Student: Which surface of the target does the binder cover? The target is a DUF1844 domain-containing protein from Planctomycetota, possibly just one domain of it, and the binder is a nanobody.

Target: MSETEATILSRLVDPETPTLSEEAARSILAMRFSADDEATMHVLLDKANAGTITPDEQEVADTYERIGHMLALMQSKARLSLKDSPSAA

Starting nanobody: QVQLQESGGGLVQPGGSLRLSCAASGFTSFINVMGWFRQAPGKEREFVAASTLIDGATNYADSVKGRFTISTDNAKNTVYLQMNSLNSGDTAVYYCAAAFYRPSFADDEDDYNYWGQGTQVTVSS

Predicted complex (target, then binder):
């Protein structure tokens, strides 16, 4: 993922600002890749480590990395938002 | 394949401290969680601590809160476990583990994709 893309995503998500409602934050933390997507990521990583990954497969891996990074930023914001929520509620 | 190698285990007296390290080799793309589990003789493996790499969020088992600290050095692809105030209940084989983009709490061993071989920690007087 390019440095410009990472910077744009960080500004868009704004993960250091804990503005999500508790309900929204919990929904975001429940998001995860499907089992099929995780199996695909596992295969792509193994091929990269073995030096057998093709250019088309590398493009798919880059796509997973971009989407995964965005998910991680959203979940960072969600964790911070729950930390600021009333604990007894 | 991603390989995880633990180090830093050993024999320590009660009340002592030990620092475990885990180095990841190979391409570590997609990995966003690293953590530690432990298994005492005759017991099931249990969660100890985990950290998310994107923001450094941490989760600890209740039995180690306030005594253990997990940290990461992303430049070296390494996770650490600083263990203070050790007692006999901490005697175990400690395993490093890594997971893809997982929920922040990551305390379920079935969520982890890669595992190290383990390093022995023994607390005895």
């Amino acid at each position: 993922m390019s440095e410009t893309e990472a910077t744009i995503l960080s500004r868009l998500v704004d993960p250091e600002t804990p503005t999500l409602s508790e309900e929204a934050a919990r929904s975001i933390l429940a998001m995860r890749f499907s089992a099929d997507d995780e199996a695909t990521m596992h295969v792509l990583l193994d091929k990269a480590n073995a030096g057998t990954i093709t250019p088309d497969e590398q493009e798919v891996a880059d796509t997973y990395e971009r989407i995964g990074h965005m998910l991680a930023l959203m979940q960072s914001k969600a964790r911070l938002s729950l930390k600021d929520s009333p604990s007894a509620a | 394949q991603v390989q995880l190698q633990e180090s830093g285990g050993g024999l320590v007296q009660p009340g002592g401290s030990l620092r475990l390290s885990c180095a990841a080799s190979g391409f570590t793309s997609f990995i966003n969680v690293m953590g530690w589990f432990r298994q005492a003789p005759g017991k099931e493996r249990e969660f100890v601590a985990a950290s998310t790499l994107i923001d450094g969020a941490t989760n600890y088992a209740d039995s180690v809160k306030g005594r253990f600290t997990i940290s990461t050095d992303n430049a070296k692809n390494t996770v650490y476990l600083q263990m203070n105030s050790l007692n006999s209940g901490d005697t175990a084989v400690y395993y490093c583990a890594a997971a893809f983009y997982r929920p922040s709490f990551a305390d379920d061993e079935d969520d982890y994709n890669y595992w190290g071989q383990g390093t022995q920690v023994t607390v005895s007087s």

Tutor: It covers a mostly helical face, with hydrophobic residues such as Phe33, Met41 and Leu45 among charged ones such as Arg32, Glu38 and Arg79. All structures and outcomes here are computed, not measured. Numbering runs sequentially along each chain, without an antibody scheme. Each round makes substitutions in the template, the best nanobody so far.

Student: We begin in CDR3 with tyrosine 101 to leucine and aspartate 111 to asparagine. What do the originals touch?

Tutor: Tyr101 lies against the target's Phe33 and Gly68, and Asp111 forms a salt bridge with its Arg32. The pair is predicted to be severely damaging, and no reliable pose emerges. An aromatic ring and a charge vanish together, so neither can be singled out.

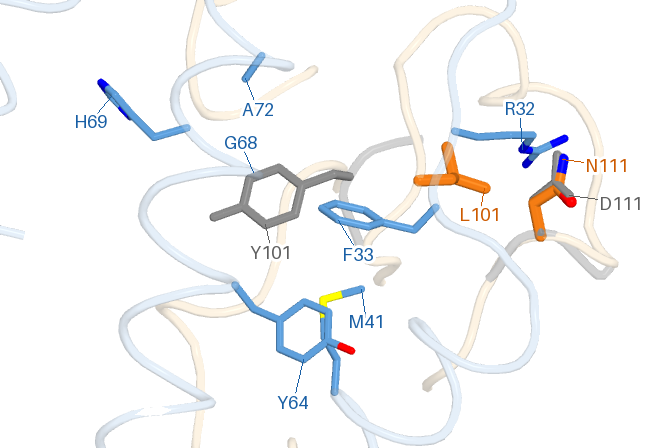
Tyrosine 101 to leucine and aspartate 111 to asparagine, overlaid on the earlier pose near Arg32, Phe33 and Gly68, with old side chains gray, new ones orange and target residues blue. These views use one predicted model apiece and draw its polar contacts as dashes; some don't hold up in repeat predictions, and the text doesn't count them.

Student: What about phenylalanine 100 to tryptophan with serine 104 to alanine?

Tutor: Phe100 nestles among the target's Glu38, Met41, His42 and Leu45, while Ser104 grazes its Arg79. This too is predicted to be severely damaging, leaving the placement uncertain. Tryptophan may be too bulky, though alanine could contribute.

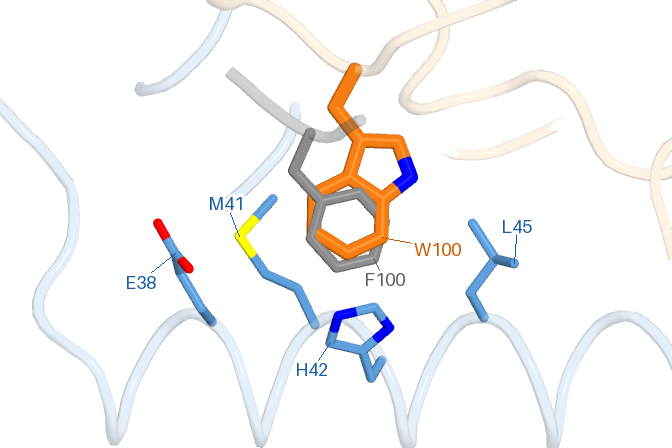
Phenylalanine 100 to tryptophan, with target Glu38, Met41, His42 and Leu45.

Student: And proline 103 to leucine?

Tutor: Pro103 lightly touches the target's Leu29 and Gln75. The substitution is predicted to be damaging. Leucine only brushes Arg32 and Gln75, and although the binder's Ser104 reaches Leu29, its Ile54 loses target Leu73. Proline's rigidity may help shape the loop.

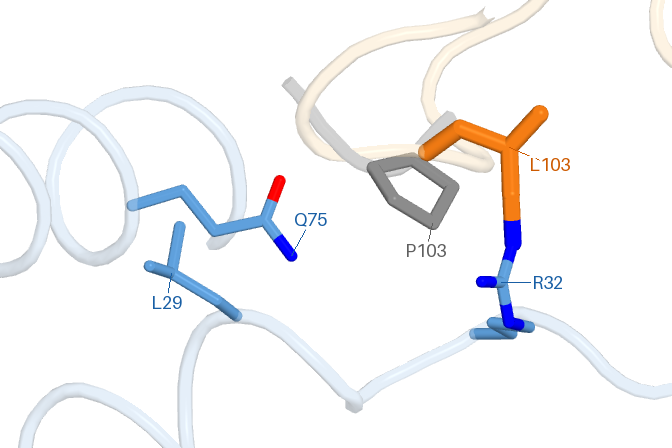
Proline 103 to leucine, with target Leu29, Arg32 and Gln75.

Student: What does tyrosine 101 to leucine do alone?

Tutor: It removes the ring lying on the target's Phe33 and Gly68, and is predicted to be damaging. Leucine keeps Phe33 but trades Gly68 for Leu71 and Ala72. A flat ring probably fits better over glycine's exposed backbone. The milder loss suggests that Asn111 added to the opening round's damage.

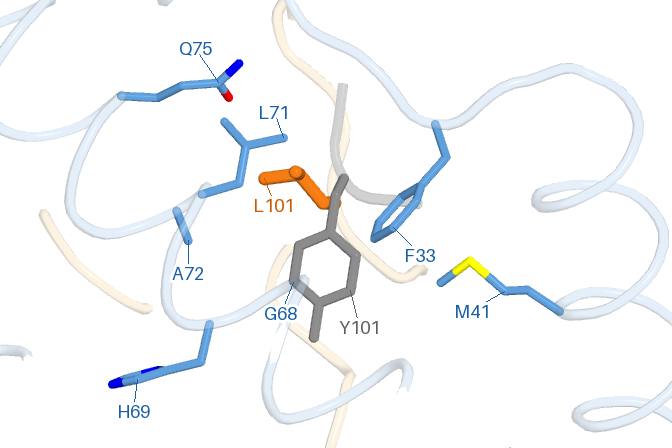
Tyrosine 101 to leucine, with target Phe33, Gly68, Leu71 and Ala72.

Student: In CDR2, what happens with aspartate 55 to glutamine?

Tutor: Asp55 rests on the target's Ser76, hydrogen-bonds to it and pairs with Arg79. Glutamine is predicted to be severely damaging, with no dependable pose. Being longer and neutral, it cannot form the salt bridge and may misplace the hydrogen bond.

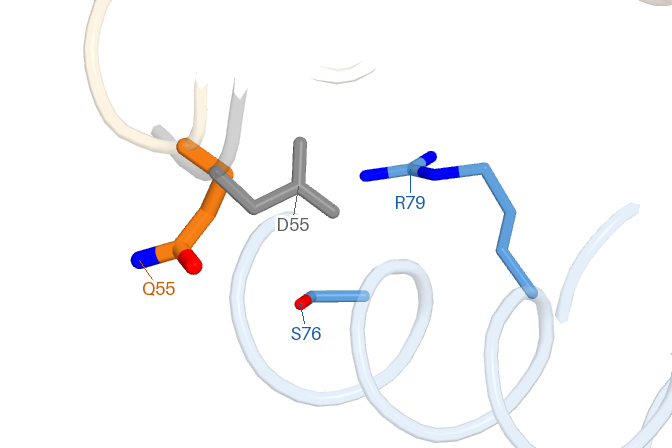
Aspartate 55 to glutamine, overlaid on the earlier pose near target Ser76 and Arg79.

Student: In CDR1, how does phenylalanine 27 to isoleucine fare?

Tutor: Phe27 contacts the target's Ala48 and Asn49, with a backbone hydrogen bond to Asn49. Isoleucine is predicted to be advantageous and enters the template. It keeps those contacts and adds Leu45, while the binder's Pro103 settles against target Leu29. A compact, branched side chain seems to fit this helix better.

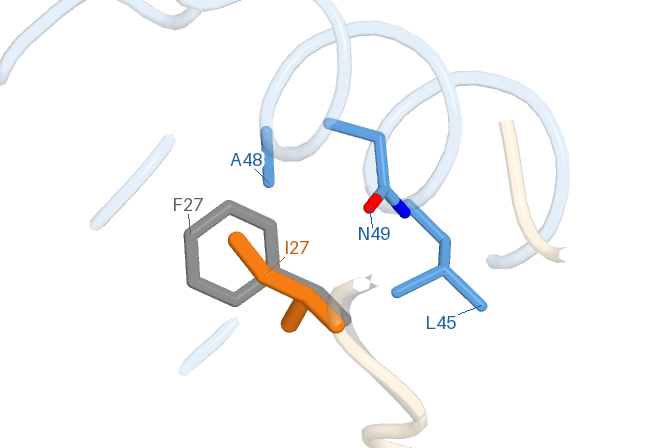
Phenylalanine 27 to isoleucine, with target Leu45, Ala48 and Asn49.

Student: Next is phenylalanine 100 to histidine.

Tutor: Phe100 now sits against the target's Met41, His42 and Leu45. The change is predicted to be severely damaging. Histidine gains a hydrogen bond to Glu38 but loses Leu45, and the binder's Pro103 leaves target Leu29. A polar bond apparently cannot replace the hydrophobic packing.

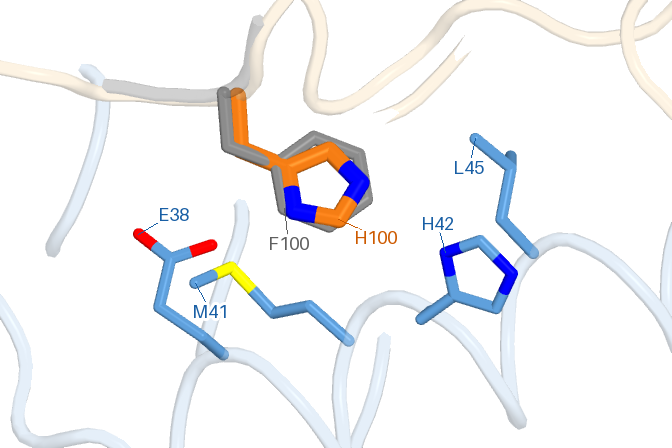
Phenylalanine 100 to histidine, with target Glu38, Met41, His42 and Leu45.

Student: What about aspartate 55 to lysine?

Tutor: This reverses the charge of the residue bonded to the target's Ser76 and Arg79, and is predicted to be damaging. Lysine loses both bonds but touches Pro15, Leu73 and Ser76 and forms a salt bridge with Glu16. That alternative partner may explain why it suffers less than glutamine.

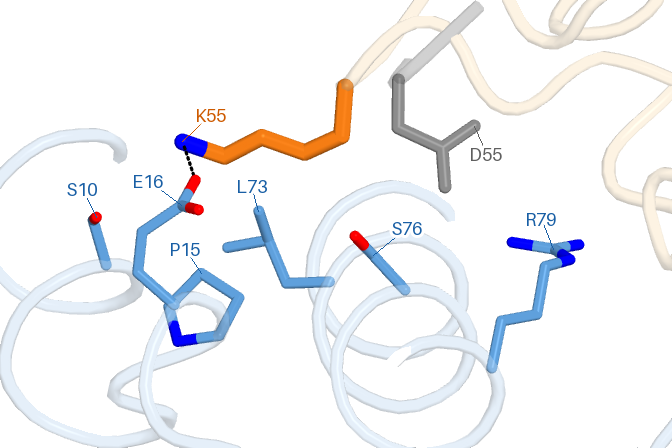
Aspartate 55 to lysine, with target Pro15, Glu16, Leu73, Ser76 and Arg79.

Student: And tyrosine 101 to glycine?

Tutor: Here Tyr101 covers the target's Phe33, Met41 and Gly68. Removing its side chain is predicted to be severely damaging. Glycine makes no lasting contact, and the binder's Pro103 slips off target Leu29. The patch is probably left bare and the loop looser.

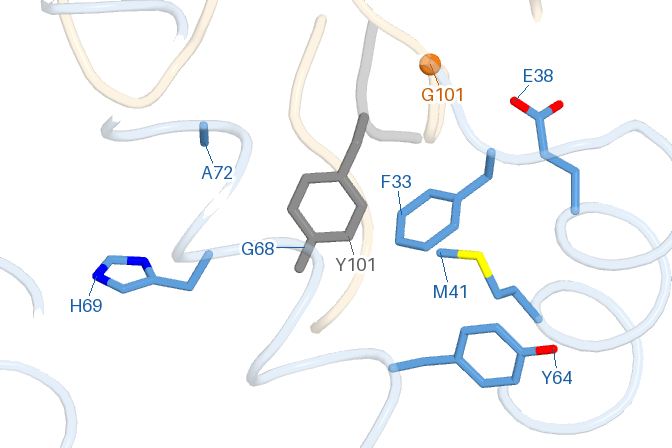
Tyrosine 101 to glycine, with target Phe33, Met41 and Gly68.

Student: How about glycine 26 to aspartate with phenylalanine 105 to isoleucine?

Tutor: Gly26 skims the target's Asn49, and Phe105 has no consistent partner. The pair is predicted to be tolerated, without gain, so the template stays. Asp26 still skims Asn49 and Ile105 brushes Arg79. The binder's Pro103 gains a backbone hydrogen bond to Arg79, while its Ala57 loses Arg79 and its Phe100 loses Leu45. These shifts may cancel.

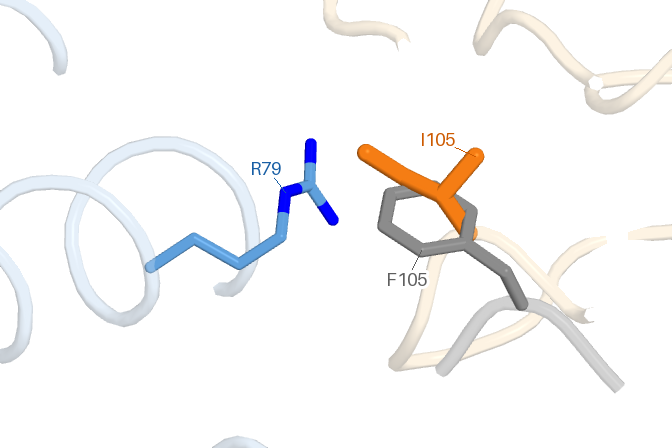
Phenylalanine 105 to isoleucine, with target Arg79.

Student: Then phenylalanine 105 to leucine, alone?

Tutor: Phe105 has no steady hold on the target, and leucine is predicted to be neutral. It finds no partner either, which suggests the ring contributes little. Phenylalanine stays.

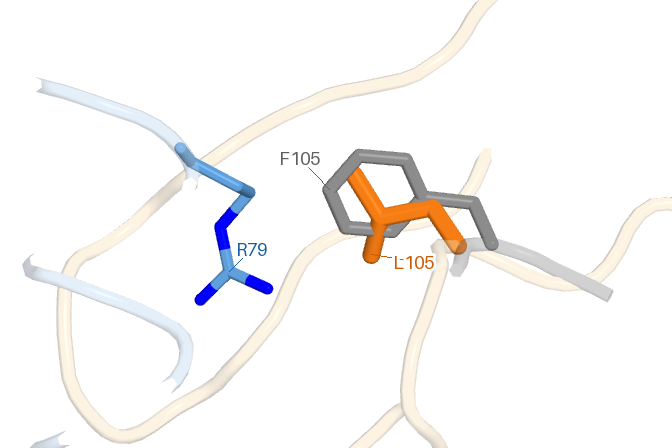
Phenylalanine 105 to leucine, with target Arg79.

Student: Now serine 29 to threonine with arginine 102 to lysine.

Tutor: The binder's Ser29 grazes the target's Leu45 and Glu65. Arg102 pairs with target Glu38 but lies near the similarly charged Arg32. Together the substitutions are predicted to be advantageous, and both are carried forward. Thr29 packs against Glu65 and Lys102 keeps the Glu38 bridge, though the binder's Asp111 loses its bridge to Arg32. Added packing or reduced repulsion could be responsible, and the credit cannot be divided.

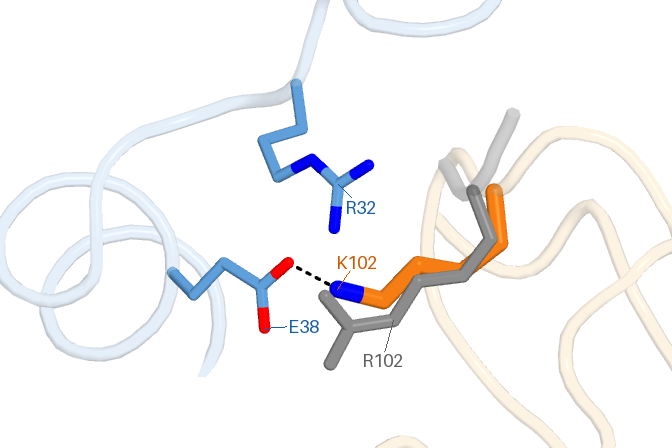
Arginine 102 to lysine, with target Arg32 and Glu38.

Student: What of phenylalanine 105 to proline?

Tutor: In this template Phe105 leans on the target's Arg79. Proline is predicted to be advantageous and is kept. It has no steady target contact, but the binder's Thr52 gains a hydrogen bond to Arg79 as its Ala57 loses touch with that residue. The benefit seems indirect, perhaps through a stiffer CDR3.

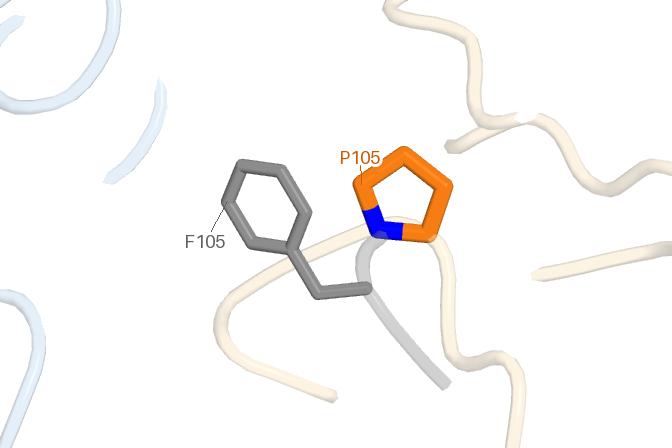
Phenylalanine 105 to proline, with the old binder overlaid on the new pose and no target residue close enough to draw.

Student: And threonine 29 to serine with proline 103 to glycine?

Tutor: Thr29 contacts the target's Glu65. Pro103 now lies against target Leu29, Arg32 and Gln75, with a backbone hydrogen bond to Arg79. The prediction is that the pair is severely damaging. Ser29 merely brushes Leu45 and Glu65, Gly103 keeps only the backbone bond, and the binder's Thr52 loses Arg79. Lost packing and added flexibility are plausible causes, but neither substitution is isolated.

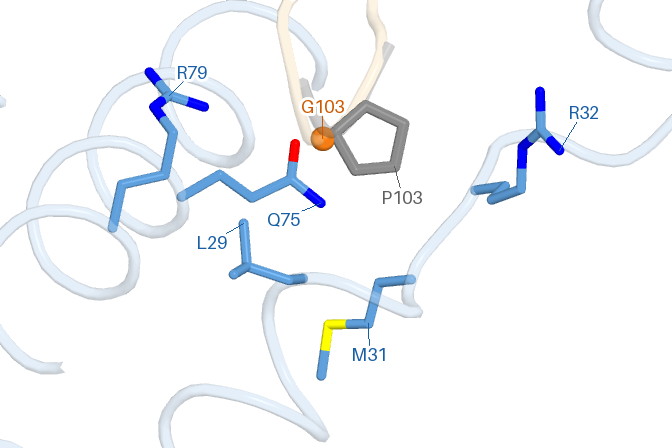
Proline 103 to glycine, with target Leu29, Arg32, Gln75 and Arg79.

Student: How does phenylalanine 100 to glutamine do?

Tutor: Replacing the ring that packs against the target's Met41, His42 and Leu45 is predicted to be damaging. Glutamine touches those residues and Glu38 only lightly, and the binder's Thr52 again loses Arg79. A flexible polar chain probably fills this site poorly.

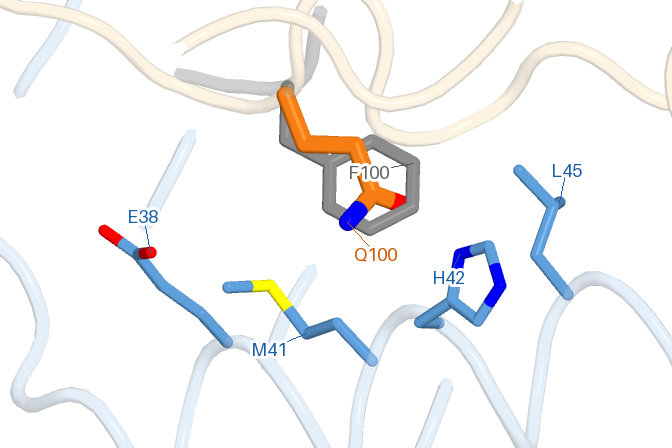
Phenylalanine 100 to glutamine, with target Glu38, Met41, His42 and Leu45.

Student: What about asparagine 113 to glycine?

Tutor: Asn113 only skims the target's Glu38 and His42. Glycine is predicted to be tolerated, with no benefit, and is not kept. It still brushes His42, while the binder's Tyr114 moves its hydrogen bond from target Asp46 to His42. Asparagine seems to contribute little.

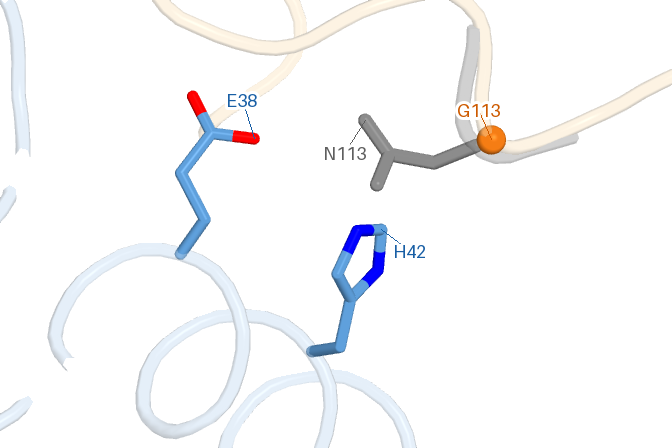
Asparagine 113 to glycine, with target Glu38 and His42.

Student: And phenylalanine 100 to asparagine with lysine 102 to arginine?

Tutor: Phe100 covers the target's Met41, His42 and Leu45, while Lys102 pairs with Glu38 and, in this template, sits near Arg32. The combination is predicted to be severely damaging, and no trustworthy pose remains. Earlier templates accommodated Arg102, so the small, polar Asn100 is the likelier cause, though it is not tested alone.

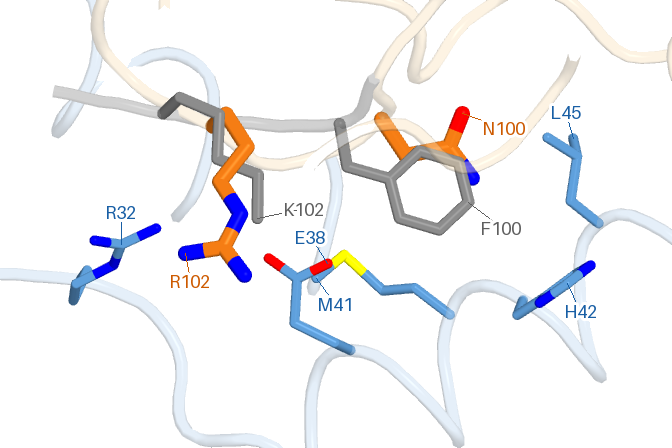
Phenylalanine 100 to asparagine and lysine 102 to arginine, overlaid on the earlier pose near target Arg32, Glu38, Met41, His42 and Leu45.

Student: What happens with aspartate 111 to serine?

Tutor: Asp111 once again has its salt bridge to the target's Arg32. Serine is predicted to be neutral, so the template is unchanged. It makes no lasting contact, suggesting the bridge is dispensable here. The contacts do not explain why Asn111 seemed costly alongside Leu101.

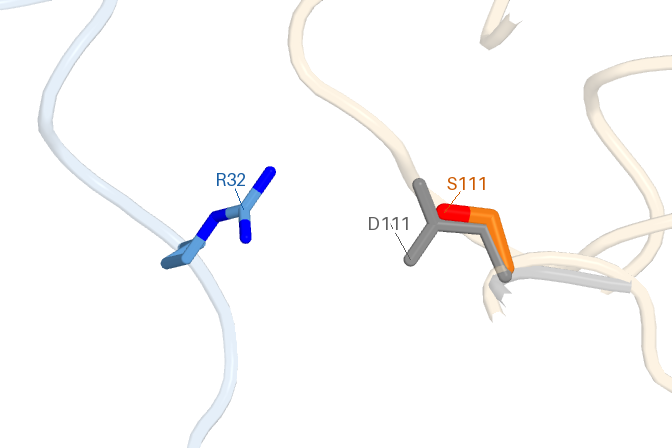
Aspartate 111 to serine, with target Arg32.

Student: And glycine 26 to lysine with tyrosine 114 to isoleucine?

Tutor: Gly26 grazes the target's Asn49, while Tyr114 rests on its His42 and Leu45 and hydrogen-bonds to Asp46. The pair is predicted to be tolerated, with no gain, and is not adopted. Lys26 still grazes Asn49, and Ile114 only brushes His42 and Leu45. The binder's Ile27 loses Leu45 and its Thr52 loses Arg79, but new hydrogen bonds may compensate, from its Val2 backbone to Asp46 and its Asn113 to Glu38.

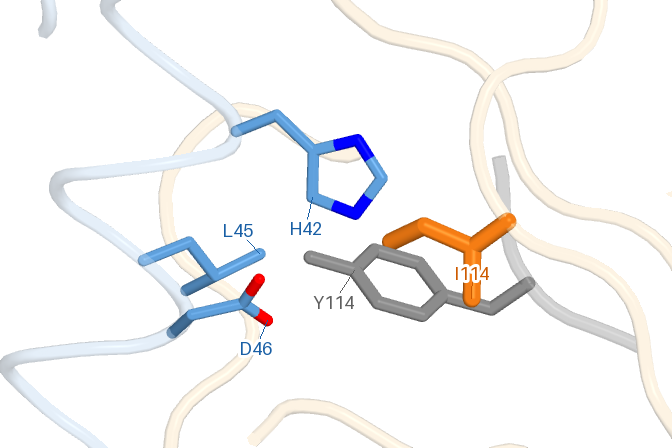
Tyrosine 114 to isoleucine, with target His42, Leu45 and Asp46.

Student: Which design is best overall?

Tutor: The one carrying Ile27, Thr29, Lys102 and Pro105. It is predicted to be far better than the start, with a confidently modelled interface.

Final nanobody: QVQLQESGGGLVQPGGSLRLSCAASGITTFINVMGWFRQAPGKEREFVAASTLIDGATNYADSVKGRFTISTDNAKNTVYLQMNSLNSGDTAVYYCAAAFYKPSPADDEDDYNYWGQGTQVTVSS

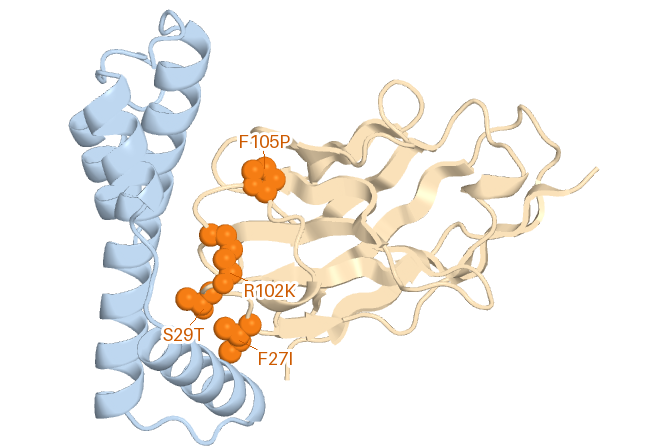
The final complex, with the target pale blue, the binder pale orange and side chains that differ from the start as orange spheres.

Student: So what does this target want from a binder?

Tutor: The predictions favor aromatic cover of its hydrophobic patches, with the binder's Phe100 on Met41, His42 and Leu45, and its Tyr101 on Phe33, Met41 and Gly68. Its Phe30 also packs broadly there, although it is never varied. They favor a short, acidic Asp55 facing the target's Ser76 and Arg79, a branched Ile27 against its Leu45, Ala48 and Asn49, and prolines at binder positions 103 and 105, probably for loop shape. Thr29 and Lys102 are favored as a pair, facing target Glu65 and Glu38 respectively.

Binder positions 26, 111, 113 and 114 appear more forgiving. The predictions argue against polar residues, and possibly extra bulk, at 100, and against giving up the ring at 101, the proline at 103 or the negative charge at 55.